User: The target is a bacterial protein containing the allosteric (dimerisation) domain of 2-isopropylmalate synthase, LeuA: MRRSRPGYSAPFELEDFMVVERRHHKPGEAGREMLSEAMVKIGVDDQVYHTAAEGNGPVNALDAAVRKALVQHFPSISAIKLVDYKVRIIDSAAGTGADVRVLIESTDGEHTWTTVGSSADIIEASWIALADSLEYWLIKRGGQAPSGD

The starting design is a 68-residue minibinder: SAEEEALREIRRNAERSVRGPEIPPGGYFDVTFYLNNRRIPLLFVTFRAALDPGGEREFTMLSLERHR

Structure prediction before any mutation:
């Protein structure tokens, strides 16, 4: 029956994201300034939410933007903390197959879990690990509709 | 197409992110966009914002990379 479908579908779906980094170059001397901004479009049920956030790096900005969107539907998501972030570059010996593996360790104060993302790009690998971390928690521990109930 | 719309949005964002007065004479900004859209491959786009000889903003696409 239809009741089991919500329990078996993803609690959110990323429609797209954009991360912007600006690098400033002056003649004679380049004072570097990295400003990271992220913008996400996230679907929850039949609604699409569009949020943006800044960060001290692309992954930090992306995490902040996603949480800003999700906290509106899942207030409990603020319980999740990222306690470790590891990046490993896996050389496939061909150079054309170099892969980035990101491991994110997360906790809600009671349980700790690890998610892994792999991609040729560190930002995509990080996103995969991050999204899976939030999805895992929402499905297993916090997957209730927000205040709309 | 979905990619064409994404590139148009990226260019619009680039134009908003770097104003002409921010660009020093002889200097430039490199603005890198990372776009993941479920309808298209992951895009990495870099624009350079500089002033042309007339002092107007000029945005040049330096690279476009598509990843699966």
């Amino acid at each position: 029956m239809r009741r089991s479908r919500p329990g078996y579908s993803a609690p959110f779906e990323l429609e797209d994201f954009m991360v912007v980094e600006r690098r400033h170059h002056k003649p004679g001397e380049a004072g570097r300034e990295m400003l990271s901004e992220a913008m996400v479009k996230i679907g929850v049920d039949d609604q699409v939410y569009h949020t943006a956030a800044e960060g001290n790096g692309p992954v930090n900005a992306l995490d902040a933007a996603v949480r800003k969107a999700l906290v509106q539907h899942f207030p409990s998501i603020s319980a999740i903390k990222l306690v470790d972030y590891k990046v490993r570059i896996i050389d496939s010996a061909a150079g054309t197959g170099a892969d980035v593996r990101v491991l994110i360790e997360s906790t809600d104060g009671e349980h700790t879990w690890t998610t892994v993302g792999s991609s040729a790009d560190i930002i995509e690998a990080s996103w995969i690990a991050l999204a899976d971390s939030l999805e895992y928690w929402l499905i297993k521990r916090g997957g209730q509709a927000p205040s709309g109930d | 197409s979905a990619e064409e719309e994404a590139l148009r949005e990226i260019r619009r964002n680039a134009e908003r992110s770097v104003r002409g007065p921010e660009i020093p004479p002889g200097g430039y900004f490199d603005v890198t966009f990372y776009l993941n859209n479920r309808r298209i491959p992951l895009l990495f786009v870099t624009f350079r914002a500089a002033l042309d000889p007339g002092g107007e903003r000029e945005f040049t696409m330096l690279s476009l990379e598509r990843h699966r």

Where do they meet?

Advisor: The binder's first strand, Y28 to N37, runs along the target strand spanning D16 to H25, joined by backbone hydrogen bonds. Its first helix reaches target M18 and R22, and its second strand meets target D121 and E124. All structures and binding effects here come from computational prediction, not laboratory measurement.

User: The first step is N36I. Binder N36 pairs backbones with target F17 and rests against it. What happens?

Advisor: Predicted affinity is about the same, so the start remains the running best. Isoleucine keeps both interactions and also touches target E124, with no evident benefit.

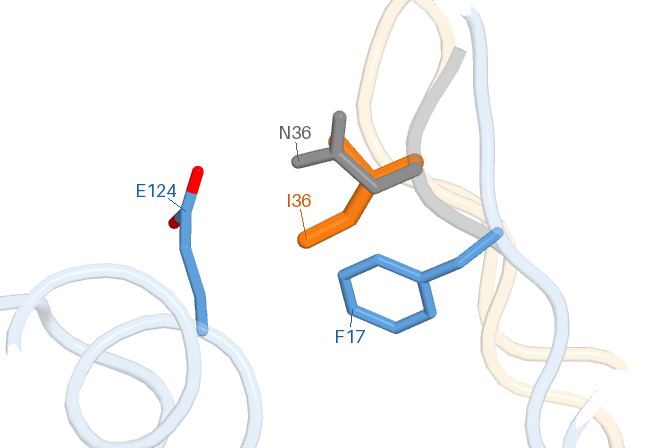
N36I beside target F17 and E124, with the old side chain gray, the new one orange and target residues blue. Here and below, any dashes link polar atoms that lie close in one sampled model; the text follows the consensus of the predictions, so the two can differ.

User: What about R38Y? That binder loop arginine forms a salt bridge with target E13.

Advisor: Predicted affinity holds steady, and the mutation is not kept. Tyrosine only brushes target E15 and D16, suggesting that the lost salt bridge contributes little.

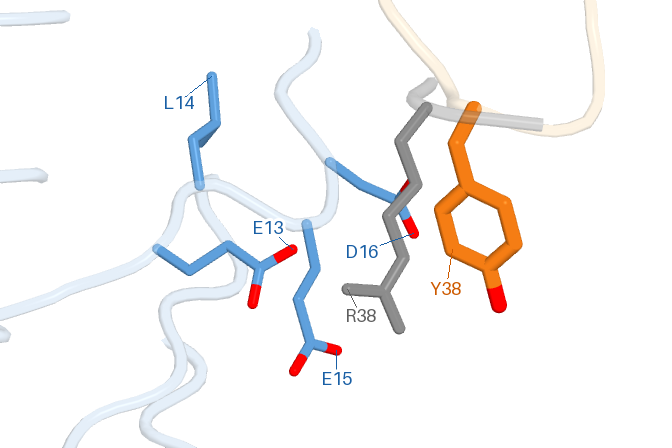
R38Y with target E13, L14, E15 and D16.

User: Binder Y28 lies against target H25 and pairs with its backbone. What does Y28Q do?

Advisor: Predicted affinity decreases, and the binder cannot be placed reliably. The aromatic ring may hold this end of the strand against the histidine better than flexible glutamine can.

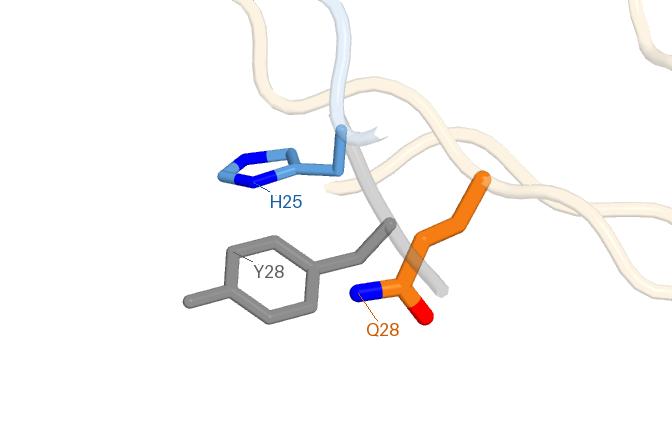
Y28Q beside target H25.

User: And T32E, where binder T32 pairs backbones with target E21?

Advisor: Predicted affinity is lower, with no dependable structure to inspect. Glutamate may be repelled by target E21, and it favors strands less than threonine does.

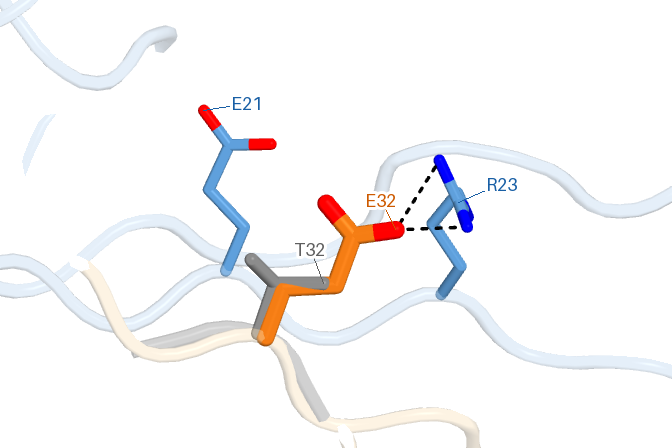
T32E with target E21 and R23.

User: How does R38N fare, again replacing the arginine that bridges to target E13?

Advisor: Predicted affinity is essentially unchanged. Asparagine hydrogen-bonds to the backbone of target L14 and pairs backbones with target E15. As with tyrosine, the positive charge seems dispensable.

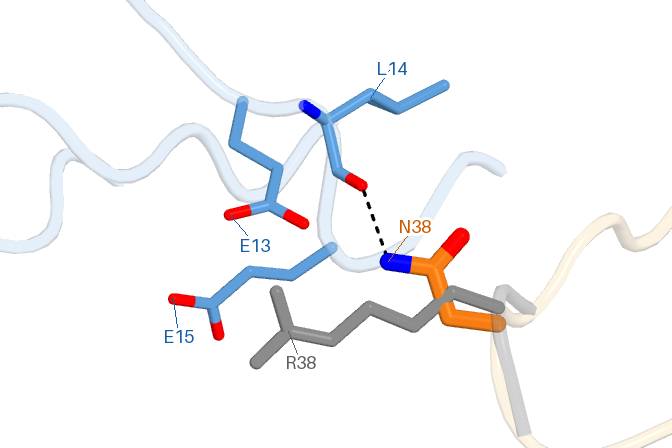
R38N near target E13, L14 and E15.

User: Binder G27, in the loop before the first strand, grazes target H25 and P27. What follows from G27L?

Advisor: Predicted affinity decreases, and the binding arrangement becomes uncertain. A bulky hydrophobic side chain may suit this largely polar stretch of the target poorly.

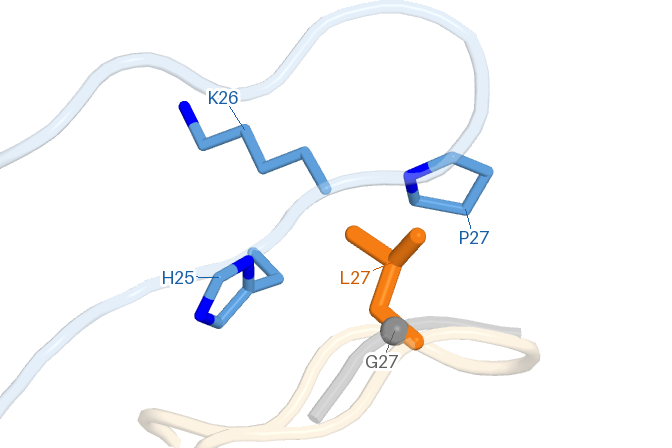
G27L, laid onto the earlier design's pose, near target H25, K26 and P27.

User: P25V/G27V replaces that glycine along with binder P25, which lightly touches target P27. What is the result?

Advisor: Predicted affinity is lower, again without a trustworthy placement. Two valines could distort the loop, though their separate effects are unknown.

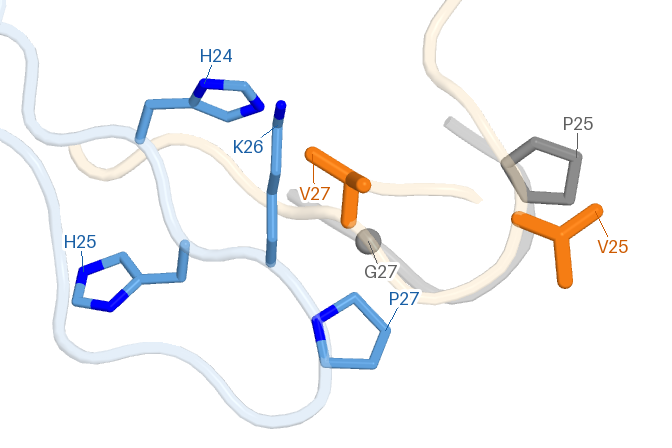
P25V/G27V with target H24, H25, K26 and P27.

User: Next is N36G/L42H. Binder N36 sits on target F17, while L42, on the binder's second strand, contacts target E124.

Advisor: Predicted affinity stays level. Glycine keeps the backbone bond but loses the packing. Histidine touches target F17 and E124 and hydrogen-bonds to target D121, perhaps compensating. Elsewhere, binder Y28 gains a hydrogen bond to target H25, and binder R68 meets target E124.

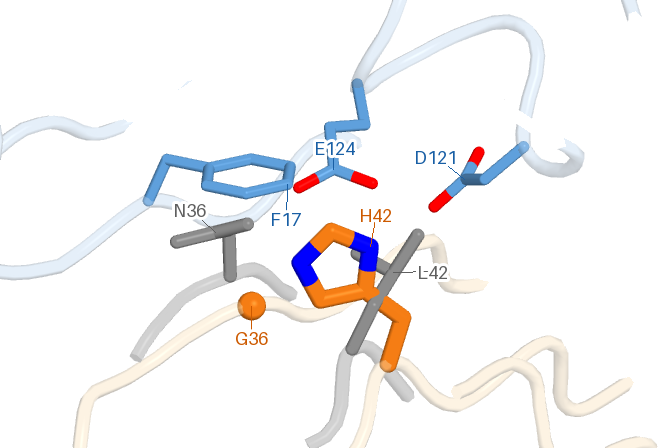
N36G/L42H with target F17, D121 and E124.

User: What about V18Q, at a binder loop valine that just reaches target R22?

Advisor: Predicted affinity decreases, and no reliable complex emerges. Such a faint contact hardly explains this; valine may instead support the binder's own fold.

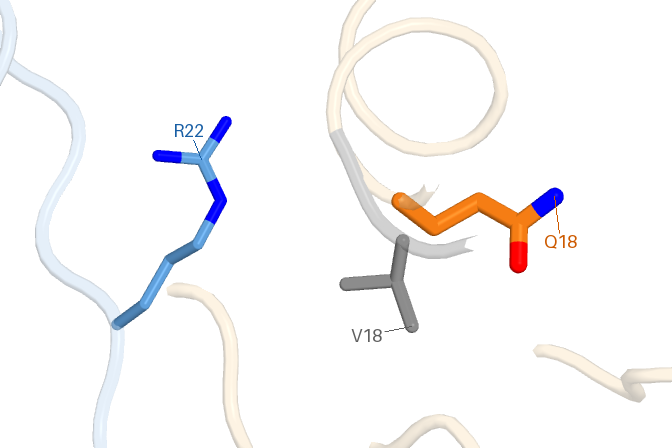
V18Q beside target R22.

User: Binder L35, on the first strand, leans on target M18. Does L35M matter?

Advisor: Predicted affinity is much the same. Methionine contacts the same residue, so either hydrophobic side chain appears adequate.

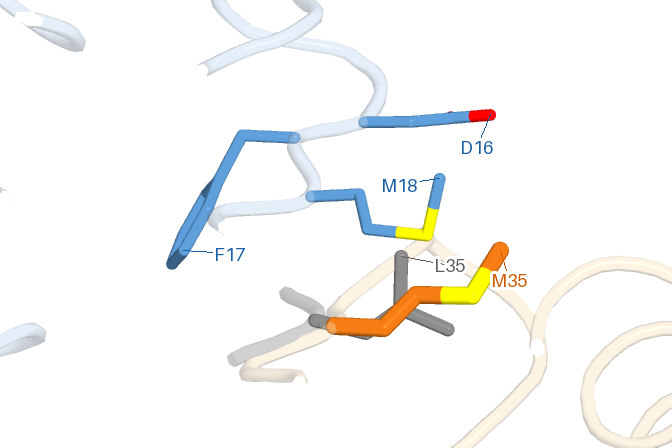
L35M with target D16, F17 and M18.

User: And Y34L? Binder Y34 pairs backbones with target V19 and contacts target V19, E21 and I123.

Advisor: There is no clear change in predicted affinity, so the start is still the running best. Leucine keeps the backbone bond and nestles against target F17, V19 and I123, suggesting that the ring is unnecessary.

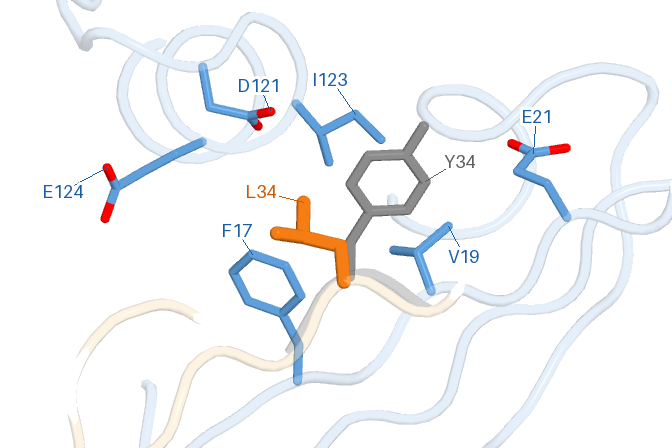
Y34L among target F17, V19, E21 and I123.

User: Its neighbor, binder F33, rests on target M18 and V20. What does F33V do?

Advisor: Predicted affinity increases greatly, making this the running best. Valine touches the same residues. Binder V18 and F29 now settle against target R22, and F29 also against target R23, while binder V31 and N37 ease away from target R22 and D16, respectively. A smaller, strand-favoring side chain probably lets the paired strands fit together better.

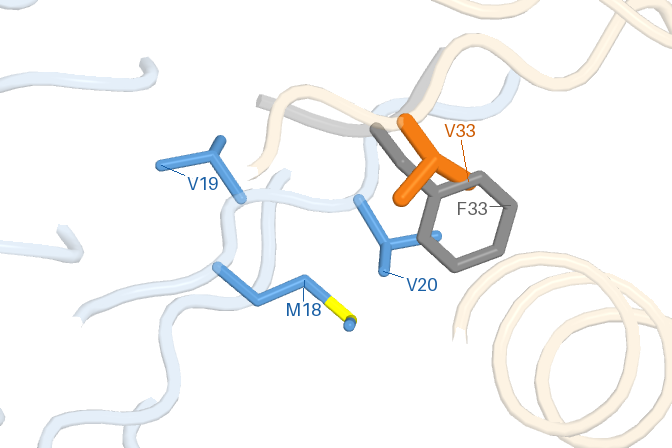
F33V against target M18, V19 and V20.

User: With V33 in place, what about N13W? Binder N13, in the first helix, touches target M18.

Advisor: Predicted affinity is lower, so N13 stays. Tryptophan spreads across target M18, V20, E37 and M39, and binder Y34 gains a hydrogen bond to target E21. However, binder L35 loses target M18 and binder F29 loses target R23, so the large ring may displace useful packing.

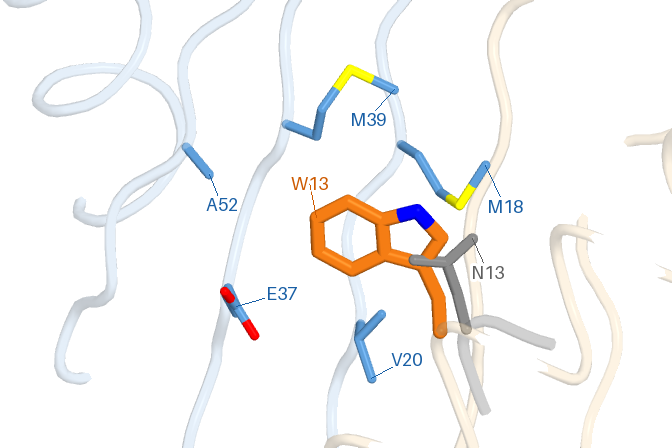
N13W with target M18, V20, E37 and M39.

User: Binder V31 now only skims target V20, E21 and R22. How does V31A fare?

Advisor: Predicted affinity decreases sharply, and the binder's position becomes uncertain. The target contacts do not explain so large a loss. Valine may stabilize the pairing strand or the binder's core in a way alanine cannot.

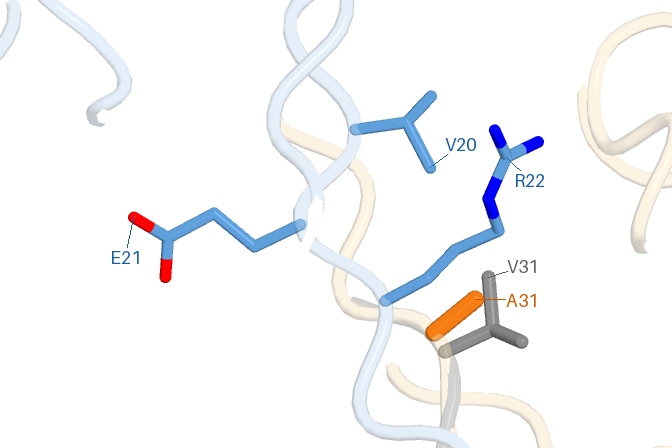
V31A near target V20, E21 and R22.

User: The next step is G27D/N37K. Binder G27 grazes target H25 and P27, and binder N37 has only slight contact with target D16.

Advisor: Predicted affinity is higher, and both mutations join the running best. Aspartate hydrogen-bonds to target H24 and lies against target H24 and K26, while lysine forms a salt bridge with target D16. Binder F29 loses its contact with target R23. Complementary charges at both ends of the strand plausibly help, but neither mutation can be credited alone.

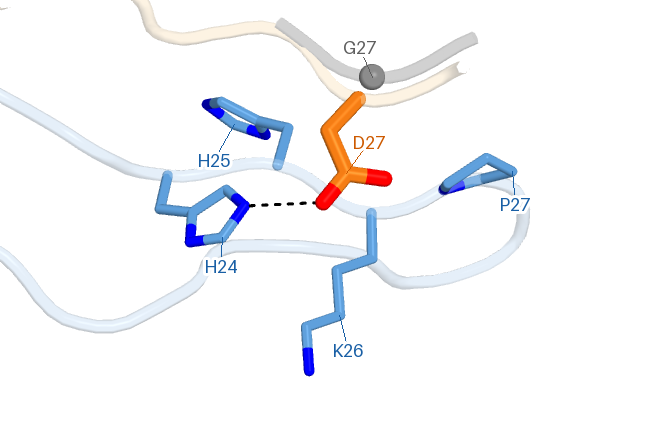
G27D with target H24, H25, K26 and P27.

User: What about Y34T? Binder Y34 now touches target V19 and I123, still pairing backbones with V19.

Advisor: Predicted affinity increases, and T34 is carried forward. Threonine retains the backbone bond and the contact with target I123. Its branching next to the backbone, which tyrosine and leucine lack, may steady the strand, although the leucine result comes from a different background.

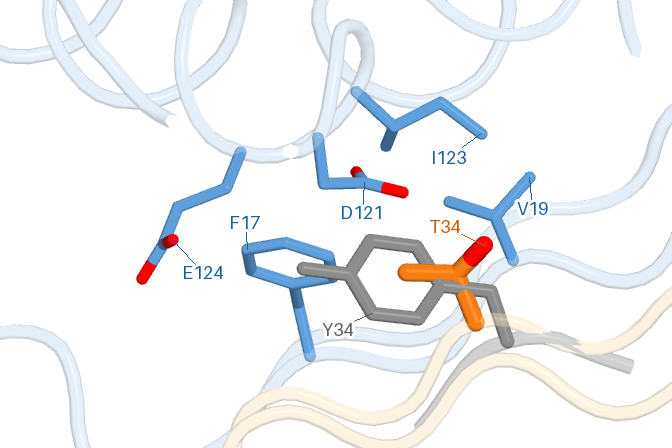
Y34T among target F17, V19, D121 and I123.

User: Binder K37 makes a salt bridge with target D16. What does K37R do?

Advisor: Predicted affinity barely moves, so lysine stays. Arginine preserves the bridge and the packing, suggesting that either positive side chain serves.

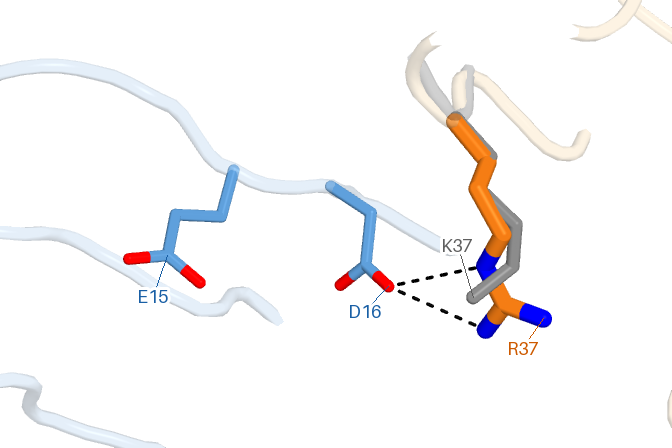
K37R beside target E15 and D16.

User: And N36H? Binder N36 still pairs with and rests on target F17, and now hydrogen-bonds to target E124.

Advisor: Predicted affinity is about equal, and N36 stays. Histidine keeps the interactions with target F17 but loses the bond to E124. Binder R16 gains a salt bridge with target E37 as binder E22 loses one with target R22. Binder S17 settles against target R22, and binder F29 trades that residue for target M34. These shifts may cancel out.

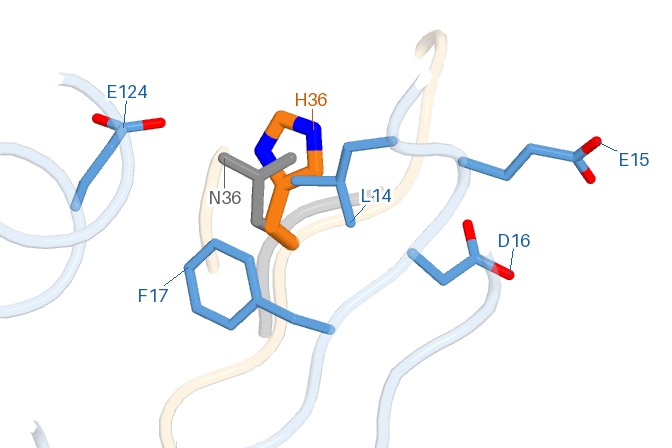
N36H near target D16, F17 and E124.

User: Which design is best overall?

Advisor: The one carrying G27D/F33V/Y34T/N37K, whose predicted affinity is far higher than the start's and whose interface is confidently modelled: SAEEEALREIRRNAERSVRGPEIPPGDYFDVTVTLNKRRIPLLFVTFRAALDPGGEREFTMLSLERHR

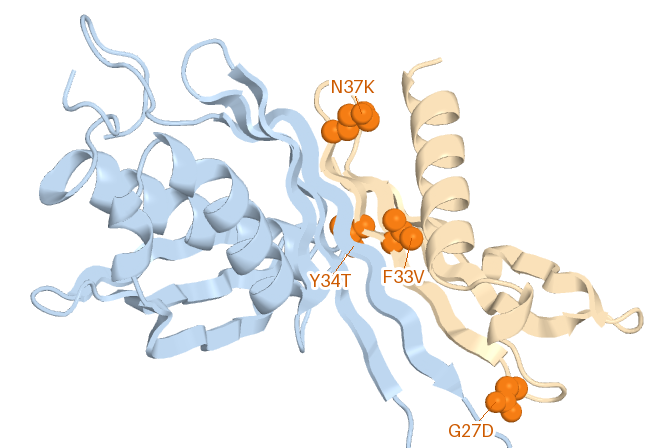
The final complex, with the target pale blue, the binder pale orange and side chains that differ from the start as orange spheres.

User: What does this target want from a binder?

Advisor: The predictions favor a well-supported strand whose positions 28, 30, 32, 34 and 36 pair backbones with target H25, R23, E21, V19 and F17. Its center does best with compact, beta-branched residues: V31, T32, V33 against target M18 and V20, and T34 beside target I123. They also favor an aromatic residue at binder 28 and, taken together, an acid at 27 near target H24 and K26 and a base at 37 facing target D16. Binder 35 accepts leucine or methionine, while 36 and 38 tolerate varied side chains.

On the binder, the predictions argue against hydrophobic replacements in the loop around 27, glutamine at 18 or 28, alanine at 31, glutamate at 32, and large rings at 13 or 33.